# Reading a nanobody interface on a TetR/AcrR family regulator

The target is a TetR/AcrR family transcriptional regulator from Myxococcia, and the binder is a nanobody.

Target sequence: MSHAWLREEQSELASLKILDAAARAFAELGVSGTRMGQIARYAGCSRGTVYRYFKTRRDLHLAYIDRSARRLSGELSRELAGIGDPRTRLVEGLLGALRKVREDPGLIAWFDPQDAGATARLSRDSDVVEALSAAFVDRLARPGEAVDANGRRARWLVRIIVSLLTIPAENEAEERRLVEEFVVPGLMKASPGAPREAGRR

Starting nanobody sequence: QVQLQESGGGLVQPGGSLRLSCAASGSPFGINDMGWYRQVPGKERELVATIFFDDDTEFADSARGRFTISRGNAKNTVYLQMNNLKPEDTAVYYCWSRQYGSDITDTWGQGTQVTVSS

Proteins of this family typically bind DNA through a helix-turn-helix domain. Every structure and every ranking below comes from computation, not from a binding experiment.

The site combines helices and loops. Small and greasy target residues, V128, A131, L132, A134 and A135, form a nonpolar strip. Around it lie polar and charged helix residues: R70, S73, S77, R78, D127, E130 and D138. A loop from R139 to G151 supplies more charge and some exposed backbone.

In the starting model, binder residues F29 and I31 (CDR1), F53 (CDR2) and Y100 and I104 (CDR3) lie along the strip. F52, D54 and D56 (CDR2) meet target R139, while R98 (CDR3) hydrogen-bonds to the backbone of A141 and R142. W96 (CDR3) and the framework residues Y37 and W108 pack against P143.

Each design below changes the parent sequence, meaning the best sequence so far. At first, that is the starting nanobody.

## 1. Changes at 29, 31 and 56

What happens with F29D, I31W and D56Y together? F29 packs on target D127 and its backbone hydrogen-bonds to R70. I31 packs on V128, A131 and L132, and D56 packs on R139 and forms a salt bridge with it.

Prediction: The design ranks far lower, and the parent sequence stands. The model finds no placement it trusts, so there are no new contacts to read. One plausible factor is D29, which would bring negative charge towards the target's own D127, but the three changes cannot be separated here.

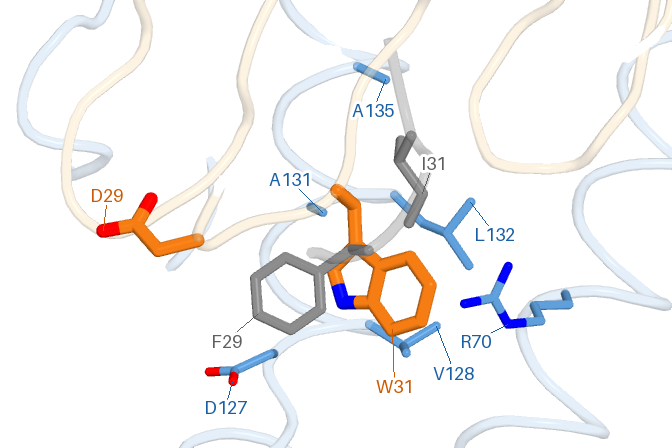
Close-up of F29D and I31W, with the old side chains in gray, the new ones in orange and target residues including R70, D127, A131 and L132 in blue. The close-ups each come from a single predicted structure, whose polar contacts are dashed; the text counts only contacts that most of the models share.

## 2. Changes at 56 and 102

Now D56Y returns, paired with S102T in CDR3. Can the site spare the salt bridge from D56 to R139? S102 has only marginal contact with the target, near E130, A149, N150 and R155.

Prediction: The design ranks about level with the parent sequence, which is kept. Y56 still packs on R139 without the salt bridge, and T102 stays marginal, near D127 and E130. Framework residues R45 and W108 lose their packing on R200. Tyrosine's broad ring probably makes up for some of the lost charge pairing.

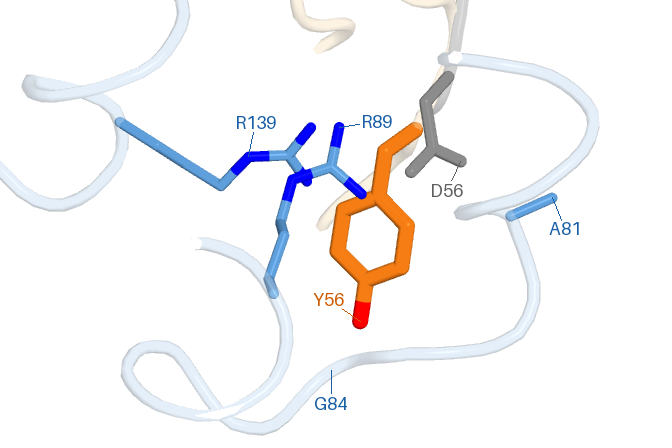
Close-up of D56Y, with target residues A81, G84, R89 and R139.

## 3. Changes at 52, 96 and 100

Three aromatic residues are exchanged for other aromatics: F52Y, W96Y and Y100F. F52 packs on R139, W96 on P143, and Y100 on A131, A134 and A135. Does keeping a ring at each position keep the interface?

Prediction: This one ranks far lower, so nothing carries forward. The binder shifts on the target. Y52 and Y96 hold no lasting contact, F100 packs on S77 and A135 instead, and I104 loses A134. The contacts show the interface coming apart, but not which change starts it.

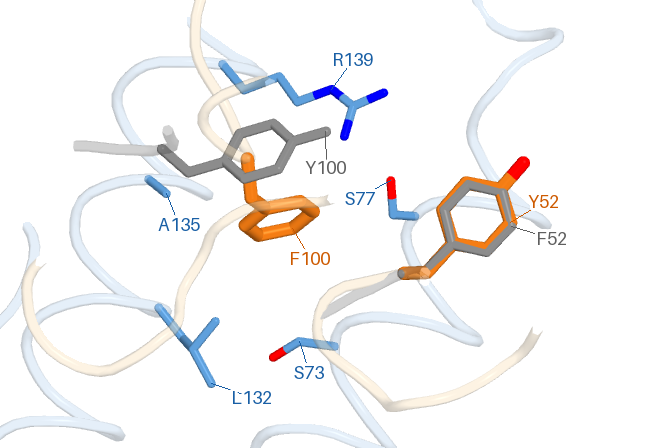
Close-up of F52Y and Y100F, with the old binder laid onto the new pose and target residues S73, S77, L132, A135 and R139.

## 4. Changes at 53, 100 and 101

What if F53K, Y100F and G101F are made at once? F53 packs on L132 and A135, Y100 lies across the three alanines, and G101 only grazes E130 and A131.

Prediction: The design ranks far below the parent sequence, which remains in place. No reliable pose emerges. K53 would set a positive charge against the nonpolar L132 and A135, a likely penalty, though the bulk added at 101 or the loss of Y100 could also contribute.

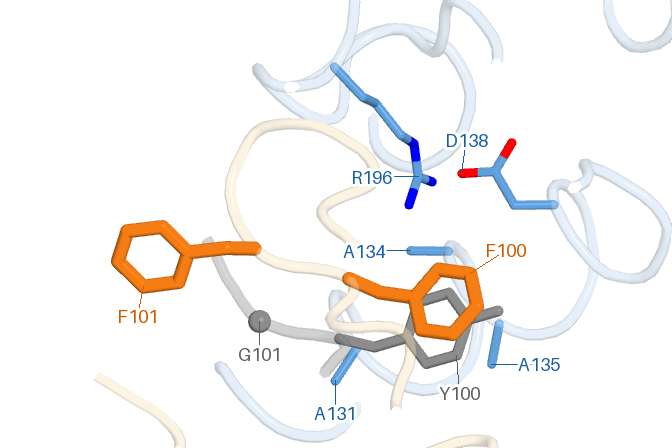
Close-up of Y100F and G101F, with the variant laid onto the earlier design's pose and target residues A131, A134, A135, D138 and R196.

## 5. Changes at 56, 100 and 104

These changes look gentle: D56E keeps the charge, Y100F keeps the ring and I104L stays greasy. D56 pairs with R139, Y100 packs on A131, A134 and A135, and I104 packs on A134. Is similarity enough?

Prediction: It ranks far lower, and the parent sequence is unchanged. Again the model settles on no dependable pose. Y100F is present here as in the previous two designs, which draws attention to the tyrosine's hydroxyl. Still, the parent's listed contacts for Y100 are all packing, so they do not explain the result.

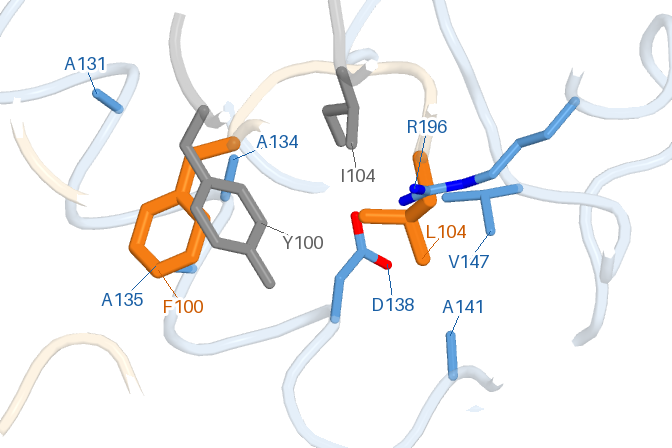
Close-up of Y100F and I104L, with the variant laid onto the earlier design's pose and target residues including A131, A134, A135 and D138.

## 6. Changes at 29 and 102

Does position 29 need an aromatic ring? F29M tests this alongside S102F. F29 packs on D127 with a backbone hydrogen bond to R70, and S102 sits at the edge of the interface.

Prediction: The ranking is about the same, and the parent sequence is retained. M29 keeps the backbone bond and the D127 contact, and also packs on V128 and A131. F102 barely meets E130. Methionine is flexible and nonpolar, which probably lets it follow this surface without a ring.

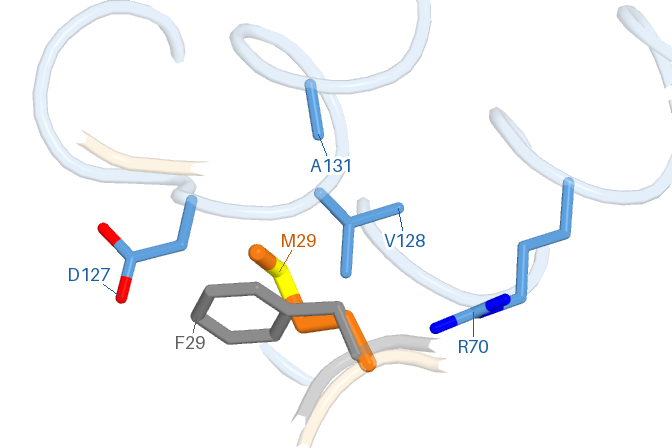
Close-up of F29M, with target residues R70, D127, V128 and A131.

## 7. Changes at 56, 100 and 106

Here D56N removes a charge, Y100K adds one and D106P puts a rigid residue in CDR3. D56 pairs with R139, Y100 packs on the alanines, and D106 lies loosely near P143, G144 and E197. What follows?

Prediction: The design ranks far lower, leaving the parent sequence as it was. Its pose cannot be trusted. A charged K100 is a poor match for a patch of alanines, which is a reasonable suspicion, but the other two changes are not cleared.

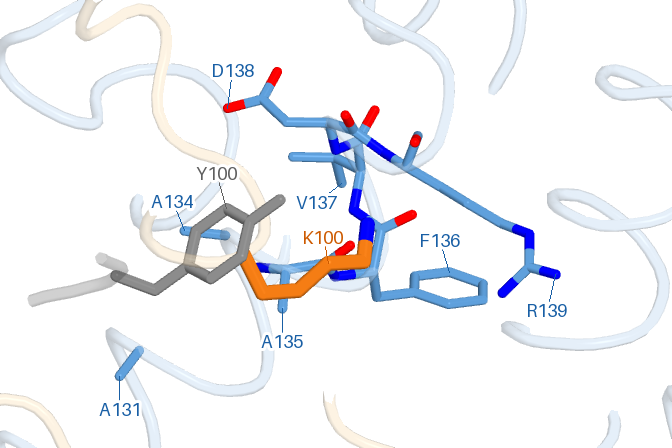
Close-up of Y100K, with the variant laid onto the earlier design's pose and target residues including A131, A134, A135 and D138.

## 8. Changes at 56, 99 and 104

D56I gives up the salt bridge to R139 for a greasy side chain. I104R does the reverse, placing a charge where isoleucine packs on A134. Q99S alters a CDR3 residue with no lasting target contact. How does the trade balance?

Prediction: The design ranks higher, and I56, S99 and R104 all enter the parent sequence. I56 packs on S77 and R78. R104 packs on E130, A134 and A149 and forms a salt bridge with E130, while D54 loses its pairing with R89. The new opposite-charge pair at E130 is a likely contributor, not a proven cause.

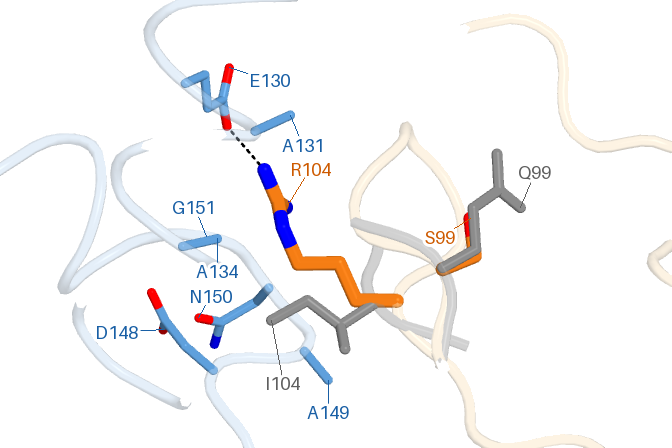
Close-up of Q99S and I104R, with target residues including E130, A134, D148 and A149.

## 9. Changes at 29 and 53

In the new parent sequence, F29 packs on D127 and F53 on L132 and A135. What do F29L and F53R do together?

Prediction: They rank far lower, and neither is kept. No confident arrangement is found. R53 would bring a positive charge to a nonpolar spot with the target's R139 nearby, so charge is the likely problem, although L29 is changed at the same time.

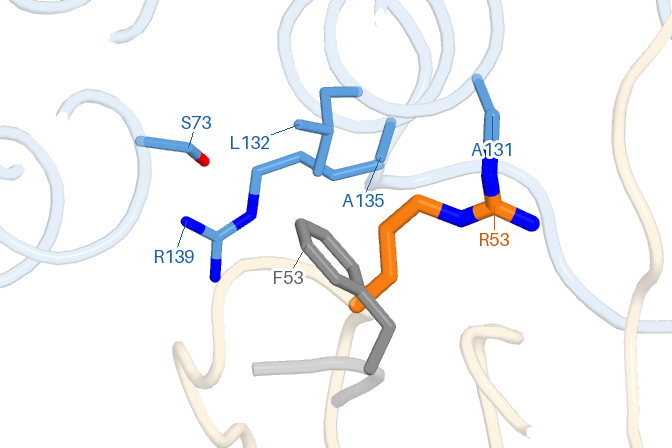
Close-up of F53R, with target residues S73, A131, L132, A135 and R139.

## 10. Changes at 52 and 56

F52 packs on R139, and I56 packs on S77 and R78. Can CDR2 take F52Y and I56F together?

Prediction: The design ranks about equal to the parent sequence, which does not change. Y52 still packs on R139, while F56 moves its packing to A81. F29 gains A131, and E58 loses a salt bridge with R142. Position 52 seems to need a ring more than a particular one, at least in this setting.

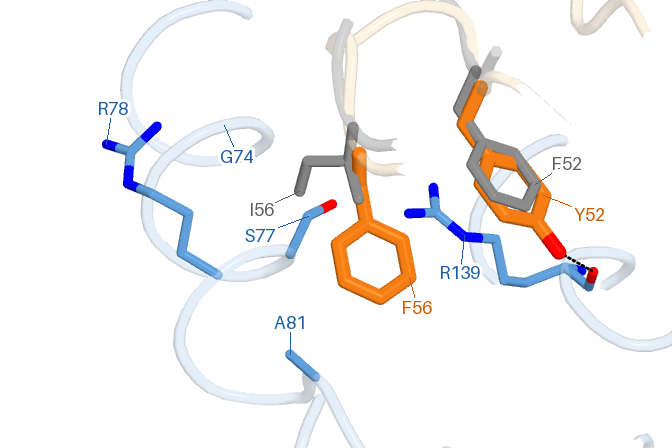
Close-up of F52Y and I56F, with target residues G74, S77, R78, A81 and R139.

## 11. Changes at 29, 53 and 98

This design combines F29G, F53W and R98E. F29 packs on D127 and F53 on L132 and A135. R98 packs on A141 and V147, and its side chain hydrogen-bonds to the backbone of A141 and R142. What survives?

Prediction: It ranks far lower, and the parent sequence holds. The model offers no dependable pose. E98 reverses the charge and is shorter than arginine, so it probably cannot replace those hydrogen bonds. The larger ring at 53 and the bare glycine at 29 remain possible contributors.

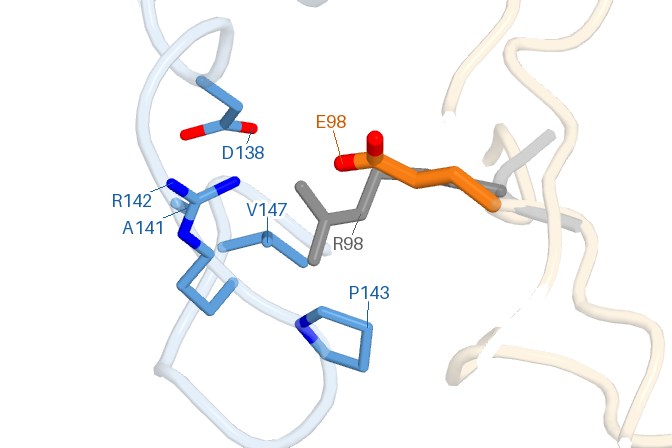
Close-up of R98E, with the variant laid onto the earlier design's pose and target residues D138, A141, R142, P143 and V147.

## 12. Changes at 100, 103 and 104

Y100S, D103T and R104I all fall in CDR3. Y100 packs on A131, A134 and A135, D103 makes no lasting contact, and R104 packs on E130, A134 and A149 with a salt bridge to E130. How much can the loop lose?

Prediction: The design ranks far lower, so the parent sequence stays. No trusted pose remains. Serine is too small to cover the alanines as tyrosine does, and isoleucine cannot pair with E130; either loss could matter.

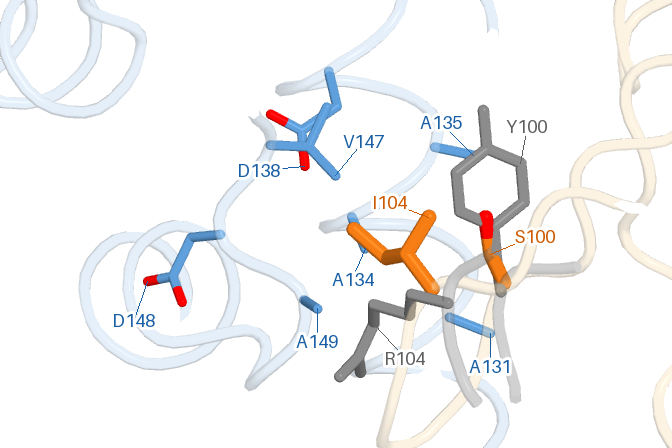
Close-up of Y100S and R104I, with target residues including A131, A134, A135 and A149.

## 13. Changes at 31, 54 and 106

I31L and D54N nearly preserve size, while D106I swaps charge for grease. I31 packs on R70, V128, A131 and L132. D54 hydrogen-bonds to S77 and pairs with R139, and D106 hydrogen-bonds to the backbone of G144. Does shape suffice?

Prediction: It ranks far lower, with nothing carried forward. The pose is not trustworthy. N54 has no charge to pair with R139, and I106 cannot hydrogen-bond through its side chain, so lost polar contacts are a fair inference. The part played by I31L is unknown.

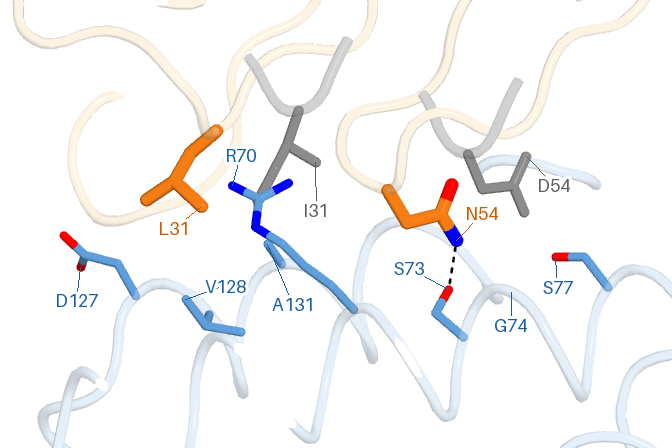
Close-up of I31L and D54N, with target residues including R70, S77, V128 and A131.

## 14. Changes at 29 and 53

F29L comes back, now with F53Y. F29 packs on D127, and F53 on L132 and A135. What might one added hydroxyl do beside the greasy strip?

Prediction: The design ranks higher, and L29 and Y53 join the parent sequence. Y53 keeps L132 and A135 and adds a hydrogen bond to S73. L29 packs on D127, with a backbone hydrogen bond to R70. Tyrosine suits a spot that is greasy with a polar edge. Because L29 is accepted here, R53 becomes the stronger suspect in design 9.

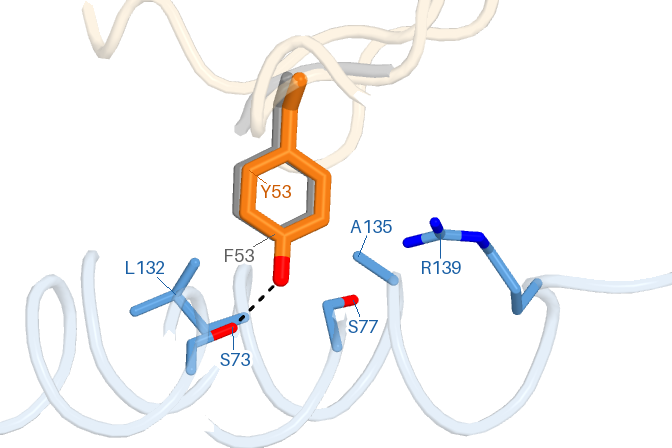
Close-up of F53Y, with target residues S73, S77, L132, A135 and R139.

## 15. Changes at 53, 56 and 104

Y53F, I56D and R104I restore the starting residues at three positions. Y53 bonds to S73 and packs on L132 and A135, I56 packs on S77 and R78, and R104 pairs with E130 while lying close to the like-charged R155. Do the earlier choices still serve?

Prediction: The design ranks lower, and the parent sequence is kept. F53 still packs on S73, L132 and A135, and D56 regains its salt bridge with R139. I104, however, makes only loose contact around A134 and A149, and R98 loses A141. Losing the charge pair at E130 is a likely part of the cost.

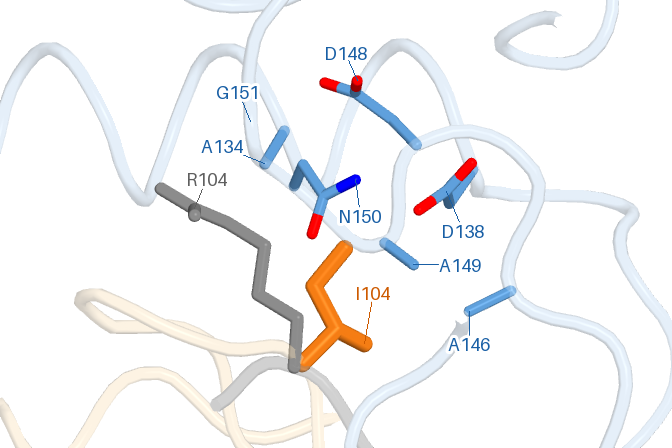
Close-up of R104I, with target residues including A134, D138, D148 and A149.

## 16. Changes at 53, 103 and 106

Y53T keeps a hydroxyl but drops the ring. D103N alters a residue without lasting contact, and D106S shortens one that packs on P143 and hydrogen-bonds to the backbone of G144. Is a hydroxyl at 53 enough?

Prediction: This design ranks lower, so the parent sequence stays. T53 only grazes A135, and S106 only grazes G144. D54 gains a salt bridge with R89 and I56 packs on R139, but E58 loses R142 and R104 loses A134. Threonine is probably too small to fill tyrosine's place, though S106 may share the cost.

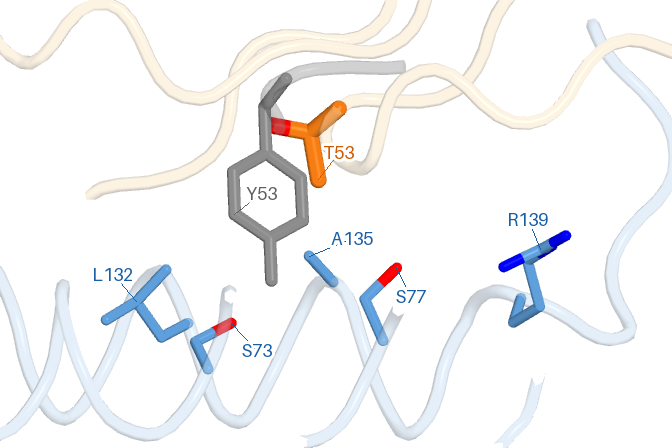
Close-up of Y53T, with target residues S73, S77, L132, A135 and R139.

## 17. Changes at 28, 29 and 30

P28T, L29Y and G30S rewrite a stretch of CDR1. Only L29 has lasting target contact, packing on D127 with a backbone hydrogen bond to R70. What does a more polar stretch with a ring bring?

Prediction: The design ranks higher, and T28, Y29 and S30 are carried forward. Y29 packs on A131 but gives up the listed contacts with D127 and R70. S30 just reaches R70, and T28 touches nothing lasting. These contacts do not clearly explain the gain, and the three changes cannot be told apart.

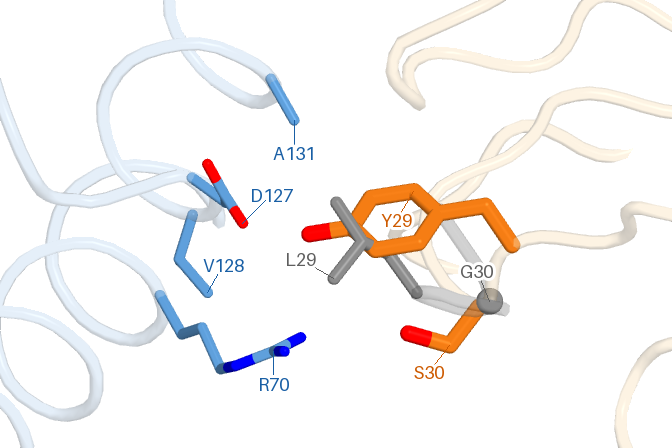
Close-up of L29Y and G30S, with the old binder laid onto the new pose and target residues R70, D127, V128 and A131.

## 18. Changes at 53 and 104

Y53F and R104I are now tried without a change at 56. Y53 bonds to S73 and packs on L132 and A135; R104 packs on E130, A134 and A149 and pairs with E130. Does the new CDR1 make them dispensable?

Prediction: The design ranks lower, and the parent sequence is unchanged. The pose shifts. F53 keeps its packing but loses the S73 bond. I104 packs on A134 and D148, with a backbone-to-backbone hydrogen bond to A149. S30 gains a hydrogen bond to R70, but Y29 loses A131 and R98 loses its bond to the backbone of D138. Two polar links vanish together, a likely cost that cannot be divided between them.

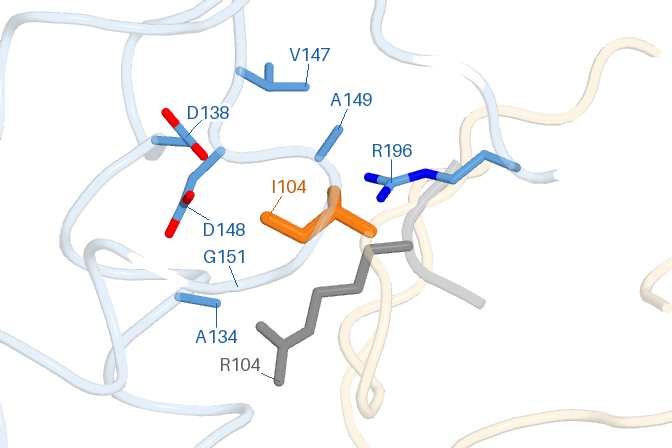
Close-up of R104I, with target residues including A134, D138, D148 and A149.

## The best sequence and what the target wants

The best design is number 17, predicted to rank far above the starting nanobody with a confident interface. It carries P28T, F29Y, G30S, F53Y, D56I, Q99S and I104R.

Final nanobody sequence: QVQLQESGGGLVQPGGSLRLSCAASGSTYSINDMGWYRQVPGKERELVATIFYDDITEFADSARGRFTISRGNAKNTVYLQMNNLKPEDTAVYYCWSRSYGSDRTDTWGQGTQVTVSS

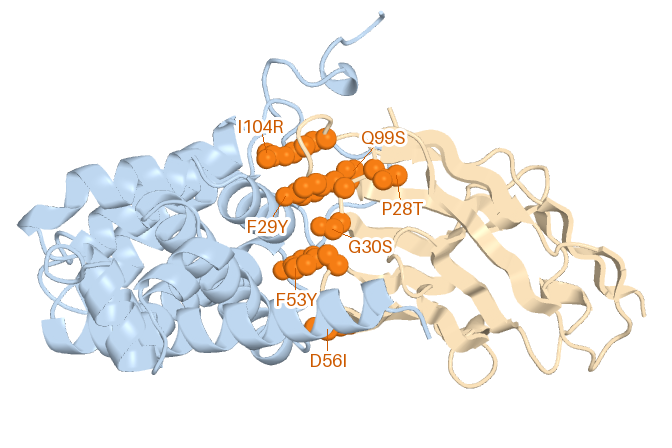
The whole final complex, with the target in pale blue, the binder in pale orange and the side chains that differ from the start as orange spheres.

The predictions favor a binder that covers the greasy strip and meets the charges around it. Y100 lies over A131, A134 and A135, and every design replacing it with F, K or S ranks far lower. Other changes always accompany it, but keeping tyrosine is the cautious choice. Position 53 favors an aromatic ring against L132 and A135, preferably tyrosine, which also reaches S73. Lysine, arginine and tryptophan there appear only in designs that rank far lower, and threonine in one that ranks lower.

At 104, arginine is favored because it can pair with E130; designs returning to isoleucine rank lower, always with other changes. D54 and R98 are best kept for their polar contacts with S77 and R139, and with the loop backbone. D106 also merits caution: its replacements by P, I and S all sit in lower-ranking designs. I31 and W96 have no tolerated replacement here, though neither is tested alone.

Other positions are more forgiving. Position 29 accepts F, M, L or Y in suitable company, while D and G appear only in failing combinations. Position 56 accepts D, Y, I or F in some settings, and 52 accepts F or Y in one. Position 102 accepts T or F with little effect.

What to avoid, then, is charge pressed against the alanines and L132, small side chains where a ring should cover the strip, and the loss of charged residues that already have partners. Resemblance alone is no guarantee, as the designs containing Y100F show.